A Nanobody Interface on a Nocardioides Hpt Domain

A glutamine set among aliphatic and charged side chains distinguishes the largely helical site studied here, on an Hpt domain-containing protein from Nocardioides. All structures are modelled, and every statement about binding is a prediction drawn from the modelled interface, not a measurement.

Target sequence: MTAIPGGTSAVDTAVLDDLGRQLGAREEAEEILQMLLDSLEERLRALLQAERDGDAEVLRRVAHSLRSTSYQMGSVVLAGAAGRVEQGQADAESVLPVARAAEAEWRAWLAG

Starting nanobody: QVQLQESGGGLVQAGGSLRLSCAASGISISGRVLAWYRQTPGKQRERIAIILDDGITYYVDSVKGRFTISRDDAKNTMYLQMNSLIPEDTAVYYCNLLLRTPHSARAFWGRGTQVTVSS

This is the structural model for those sequences.
Amino acid sequence: MTAIPGGTSAVDTAVLDDLGRQLGAREEAEEILQMLLDSLEERLRALLQAERDGDAEVLRRVAHSLRSTSYQMGSVVLAGAAGRVEQGQADAESVLPVARAAEAEWRAWLAG
Amino acid sequence: QVQLQESGGGLVQAGGSLRLSCAASGISISGRVLAWYRQTPGKQRERIAIILDDGITYYVDSVKGRFTISRDDAKNTMYLQMNSLIPEDTAVYYCNLLLRTPHSARAFWGRGTQVTVSS
């Protein structure tokens, strides 16, 4: 039923708040996050496709990119999930529920 | 220890081109989000182009089609190719690098390079 630890957020929004402050406005962090969200579905599709194709090199590259960008935007949880795929320790599909949770939290931060 | 250094600015006639470079030291740009900002006196700094770690780019409408941001992670350098320049592009141009620490985010800025477009 639930694979997510109780009380654990997928996104640390203090990271996003700090980013806005350092860039001089919250809107700057919002725009960067929106770019991530706009590309997220394509990144997930590419990850799944690389696994289906058996293309380990592409799989690692896409997983690495997702890990890095997720970490920078405050999702250690999604970065961790992507990292396990990058290291061959989990299937690409294991990223999907974590990505959906992070996306929901990212979109909530954008709305609020 | 982290430094970003812009170069390539200068005076150019309207319709001309310039290529700006941003060399990073003390940090690798690989895996990080990079951007170009510009500022005219009396106005707030404007982000004009951004490039994600995987090469996806975004531009503000005023530069779209004329400016191209790119990155060369092996040389630890980001670029901005500026074509079809107009006097409204006159500004100080700053490069920007985003870094995440365990508890927060950090933004690093270059000193800026002046671009002046004469009519």

Numbering is sequential along each chain, not by an antibody scheme. The glutamine, target Q72, initially meets CDR1 and CDR3, while CDR2 faces target M35 and R43. Each mutant is built on and compared with the baseline, the best design so far. Changed positions always belong to the binder.

1. If T is changed to N at position 101 in CDR3, binding is likely to be comparable. Both small polar side chains only graze target Y71, so little seems to be at stake.

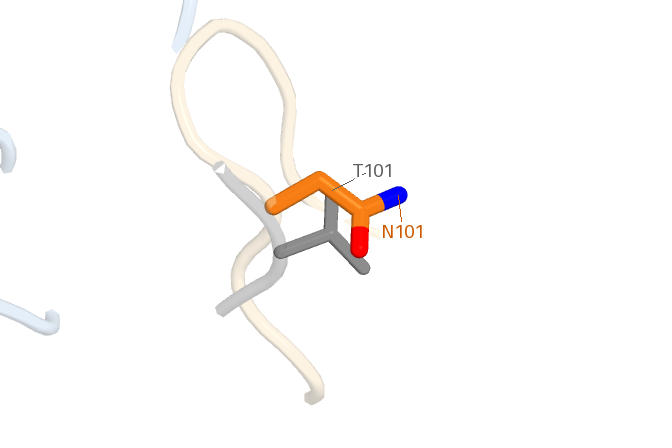
T to N at position 101, with no target residue near enough to draw; close-ups show old side chains gray, new ones orange and target residues blue. In every panel, a dashed line is a polar contact in that particular model; only those that persist from model to model count as bonds in the text.

2. For N to G at position 96 with L to F at position 98, both in CDR3, the prediction is reduced binding. N96 only skims target L23, whereas L98 rests against target L19 and L23 and hydrogen-bonds to Q72 through its backbone. The mutant has no reliable pose, leaving the cause unresolved.

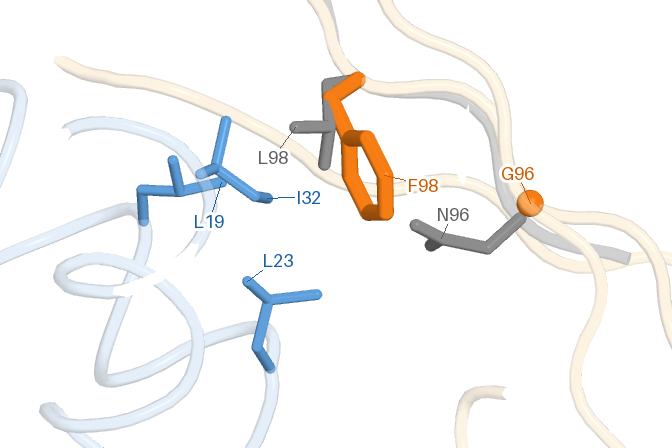
The changes at positions 96 and 98, with target L19, L23 and I32.

3. Changing D to H at position 54 in CDR2 is computed to be neutral for binding. A salt bridge to target R43 gives way to hydrogen bonds with target S65 and the R61 backbone, which plausibly compensate.

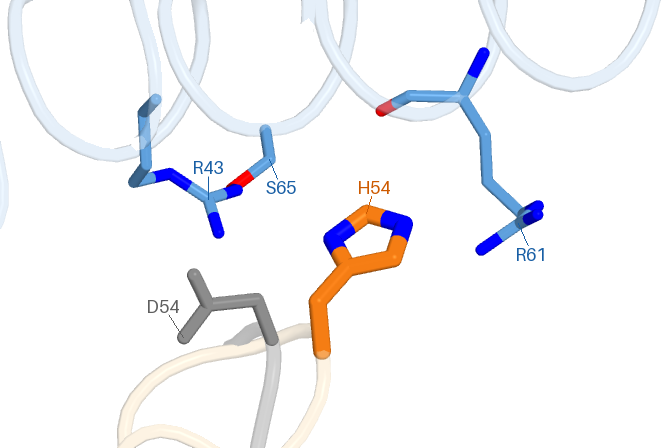
D to H at position 54, with target R43, R61 and S65.

4. Introducing G to S at position 31 in CDR1 is expected to leave binding intact. Glycine brushes target S68 and Q72; serine hydrogen-bonds to target H64 and, through its backbone, to S68. These bonds bring no evident advantage, and the baseline keeps glycine.

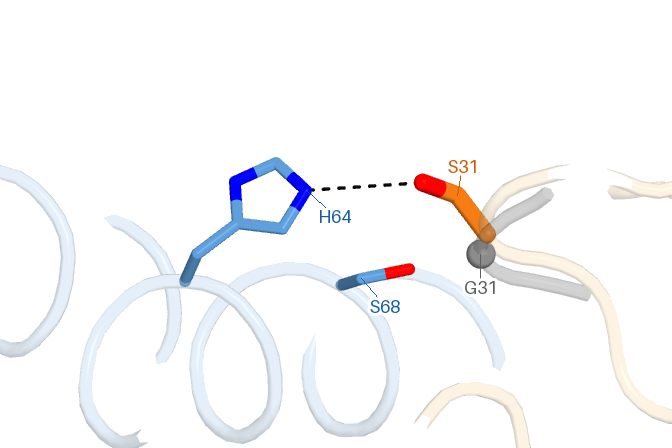
G to S at position 31, with target H64 and S68.

5. Next to the baseline, the mutant with N to D at position 96 and R to P at position 106 is predicted to bind worse. These CDR3 residues originally lie just within reach of target L23 and Q22, respectively. Added charge or a constrained backbone could be responsible, but no dependable pose emerges.

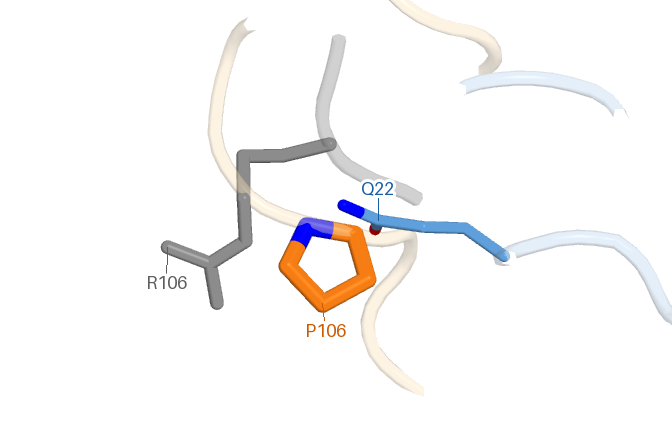
R to P at position 106, laid onto the earlier design's pose, with target Q22.

6. With L to M at position 52 in CDR2, the binder appears to match the baseline in modelled binding. Leucine lightly touches target M35, S39 and R43, while methionine settles against T69. Either hydrophobic side chain seems acceptable.

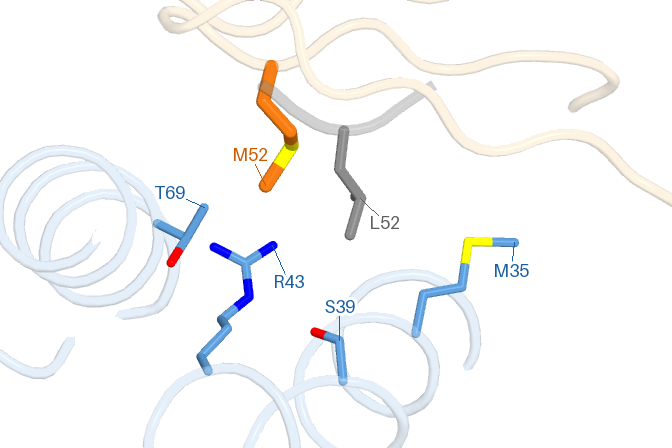
L to M at position 52, with target M35, S39, R43 and T69.

7. If V is changed to E at position 33 in CDR1, binding is likely to be poorer. Valine's backbone hydrogen-bonds to target Q72, and the mutant cannot be placed with confidence. A carboxylate may be unwelcome so near target I32.

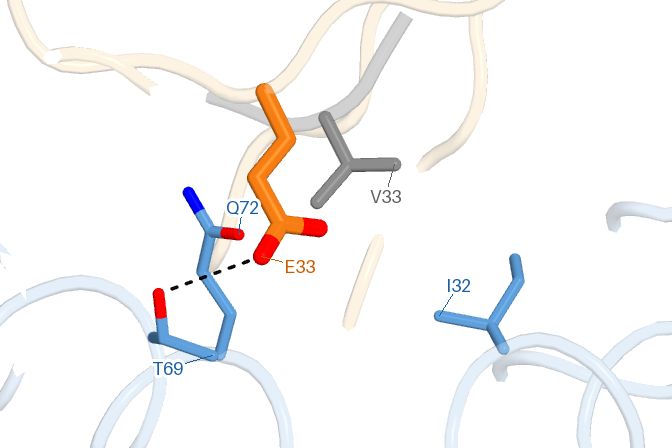
V to E at position 33, with target I32, T69 and Q72.

8. For Y to A at position 58 in CDR2 with P to G at position 102 in CDR3, the prediction is enhanced binding. Alanine keeps the contact with target M35, and glycine, like proline, stays peripheral near Y71. Binder R100 leaves Q72 and forms a salt bridge with target D12, to which binder H103 now hydrogen-bonds. A freer loop may explain this, although neither change is isolated. Both enter the baseline.

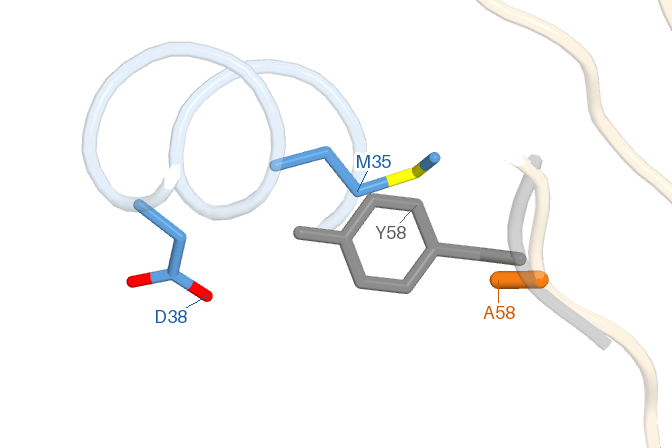
Y to A at position 58, with target M35 and D38.

9. Changing D to Y at position 53 in CDR2 and R to G at position 100 in CDR3 is computed to be neutral. Tyrosine leans on target S65, replacing aspartate's bonds to R43, S65 and T69. Glycine gives up arginine's salt bridge to target D12 and its hold on V15 and Y71. The contacts do not explain why such losses are tolerated.

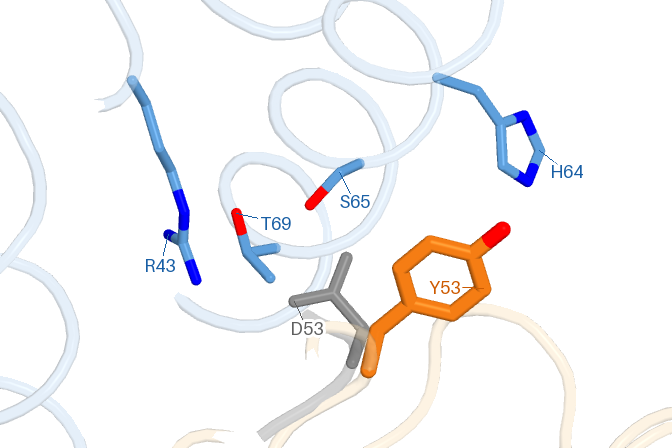
D to Y at position 53, with target R43, H64, S65 and T69.

10. Introducing R to Y at position 32 in CDR1 and R to E at position 106 in CDR3 is expected to lower binding. Tyrosine lies closer against target Q72, and position 106 still only grazes Q22. However, binder V33 and A107 lose their backbone bonds to those glutamines, and R100 loses target D12, which may outweigh the added packing.

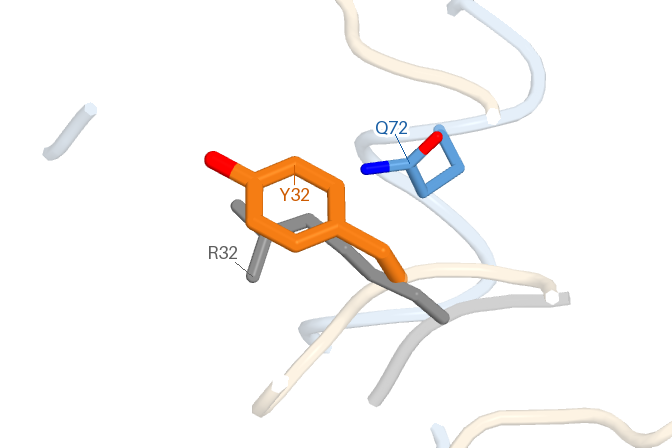
R to Y at position 32, with target Q72.

11. Next to the baseline, the mutant with D to S at position 54 and R to K at position 100 is predicted to bind worse. Serine loses the salt bridge to target R43; lysine lies along target V15, Y71 and Q72 without bridging to D12. Unlike histidine earlier, serine finds no substitute bonds, though either change could be responsible.

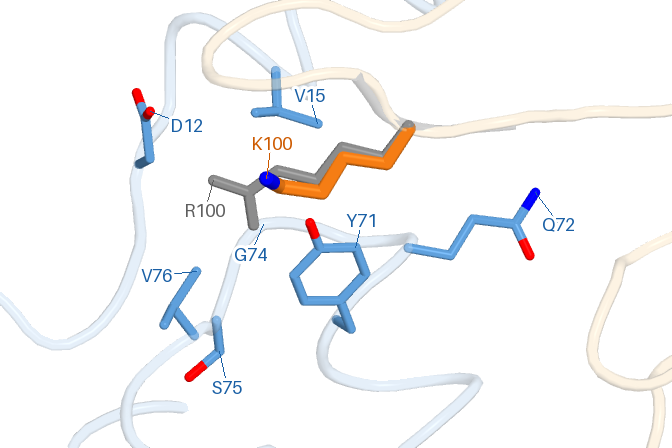
R to K at position 100, with target D12, V15, Y71 and Q72.

12. With A to H at position 107 in CDR3, the binder appears to fall far below the baseline in modelled binding. Alanine sits against target Q22 and hydrogen-bonds to it through the backbone. No convincing pose is found for histidine, suggesting too little room for a ring.

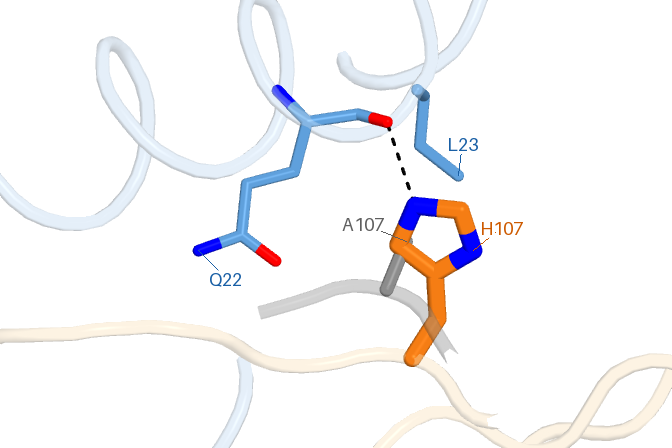
A to H at position 107, with target Q22 and L23.

13. If S is changed to I at position 104 in CDR3, binding is likely to be comparable. Isoleucine makes looser contact than serine with target D18, an acid that offers it little. Binder R100 also releases target D12, and W109 releases L23, at no clear cost.

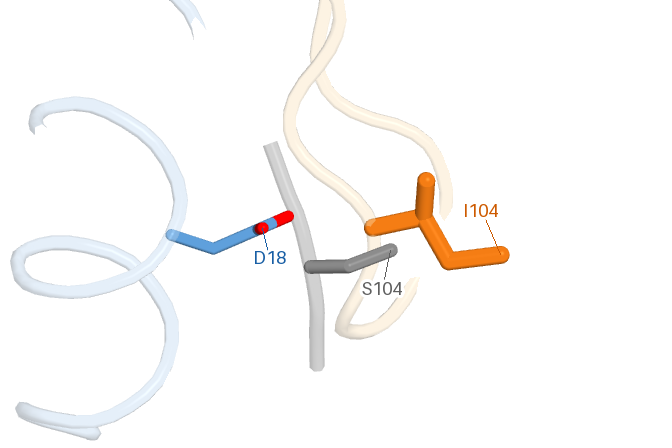
S to I at position 104, with target D18.

14. For R to N at position 32 with L to Y at position 98, the prediction is unchanged binding. Asparagine turns a glancing contact with target Q72 into a hydrogen bond, while tyrosine keeps target L19 but loses L23 and Q72. New CDR3 backbone bonds to target Y71 and Q22 may balance the losses.

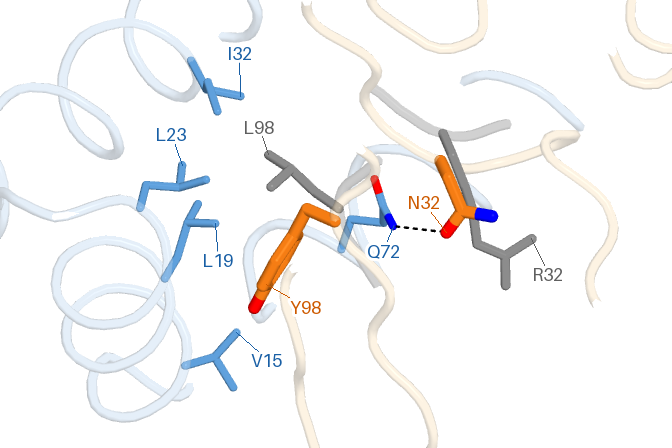
The changes at positions 32 and 98, with target L19, L23 and Q72.

15. Changing V to N at position 33 and G to S at position 102 is computed to destabilize binding. Asparagine loses valine's packing against target I32 and Q72 and its backbone bond to Q72; serine has no stable partner. As with glutamate, a polar group may suit position 33 poorly, though the paired change leaves doubt.

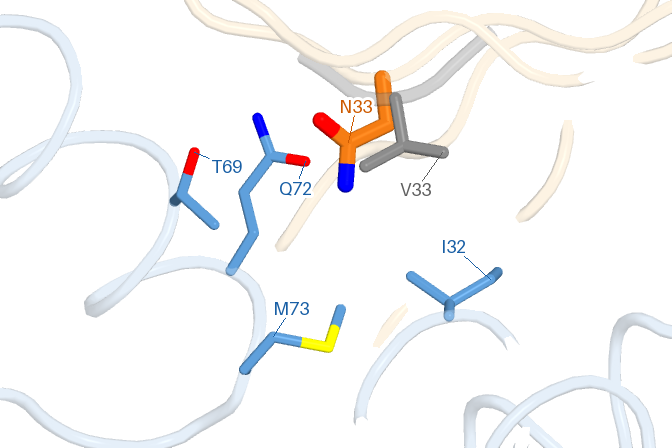
V to N at position 33, with target I32, T69, Q72 and M73.

16. Introducing R to M at position 100 is expected to raise binding greatly. Methionine abandons arginine's bonds to target D12 and the Y71 backbone, keeps V15, and reaches L36 and Q72. Binder L52 also gains target L36, while G31 bonds to Q72 in place of V33 and L98. A flexible, uncharged chain probably fills this hydrophobic patch as arginine, lysine and glycine cannot. The mutant becomes the baseline.

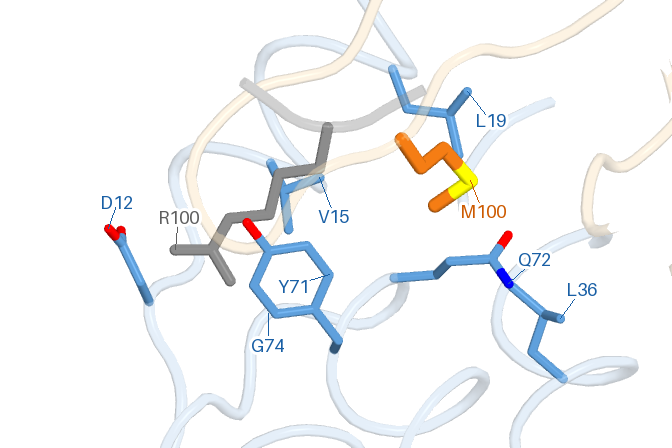
R to M at position 100, with target D12, V15, L36, Y71 and Q72.

17. Next to the baseline, the mutant with G to S at position 31 and A to Y at position 58 is predicted to bind better. Serine keeps the backbone bond to target Q72, the restored tyrosine still meets M35, and binder D53 regains its hydrogen bond to target T69. Serine alone was neutral in an earlier background, but credit cannot be assigned here. Both changes carry forward.

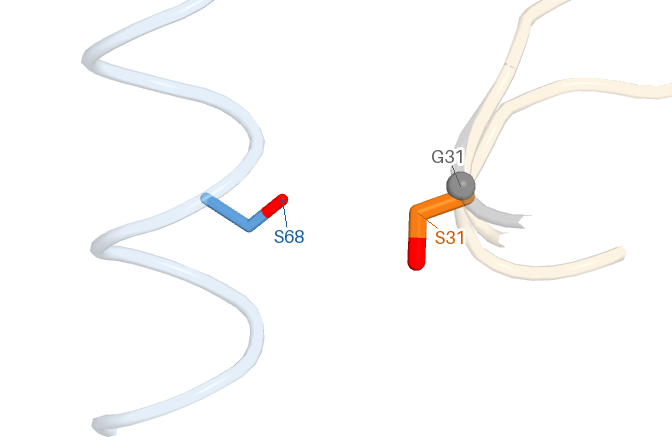
G to S at position 31, with target S68.

18. With S to D at position 31 and Y to M at position 58, the binder appears to trail the baseline in modelled binding. Their contacts with target Q72 and M35 persist, although framework Y37 stops packing against target E28. The contacts offer no clear explanation.

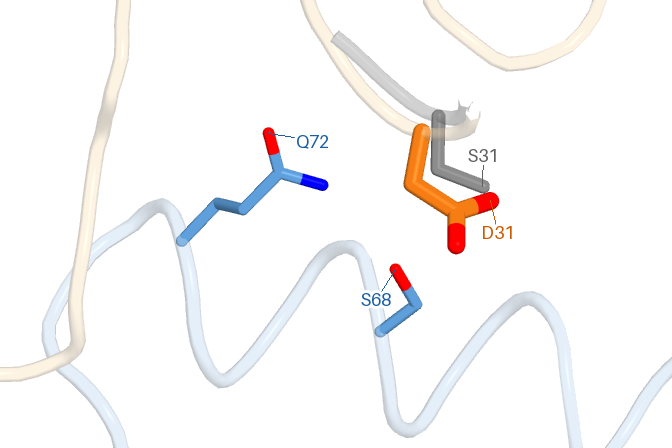
S to D at position 31, with target S68 and Q72.

The best design is mutant 17, predicted to bind far better than the starting nanobody. It carries G to S at position 31, R to M at position 100 and P to G at position 102, and its modelled interface is confident.

Final sequence: QVQLQESGGGLVQAGGSLRLSCAASGISISSRVLAWYRQTPGKQRERIAIILDDGITYYVDSVKGRFTISRDDAKNTMYLQMNSLIPEDTAVYYCNLLLMTGHSARAFWGRGTQVTVSS

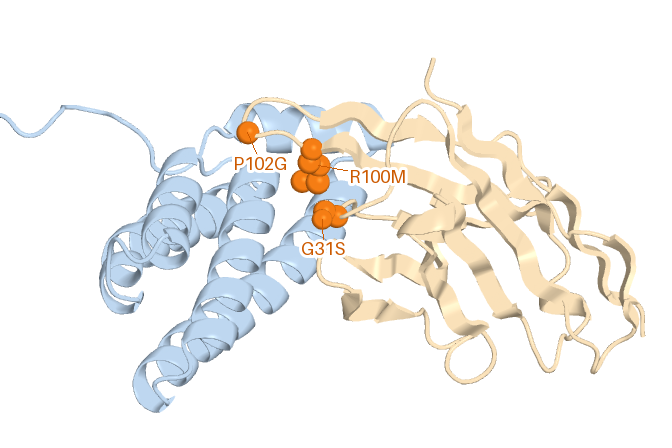
The final complex, with the target pale blue, the binder pale orange and side chains differing from the start as orange spheres.

The predictions favor hydrophobic side chains against the target's aliphatic surface. Binder M100, the source of the clearest gain, covers target V15 and L36; L98 meets L19 and I32; and I50, L52 and Y58 gather around M35. Polar contacts surround them: the backbones of binder S31 and A107 bond to target Q72 and Q22, D53 to T69, D54 to S39 and R43, and H103 to D12. Framework Y37 and R47, never varied, engage target E28, with R47 also reaching E31.

The predictions also favor keeping alanine at position 107 and valine at 33, while positions 52, 101 and 104 tolerate the changes tried. They argue against bulk at 107, charge or polarity at 33, and retaining a basic residue at 100 for the sake of a salt bridge. Replacing binder N96 also warrants caution, although it is tested only alongside other changes.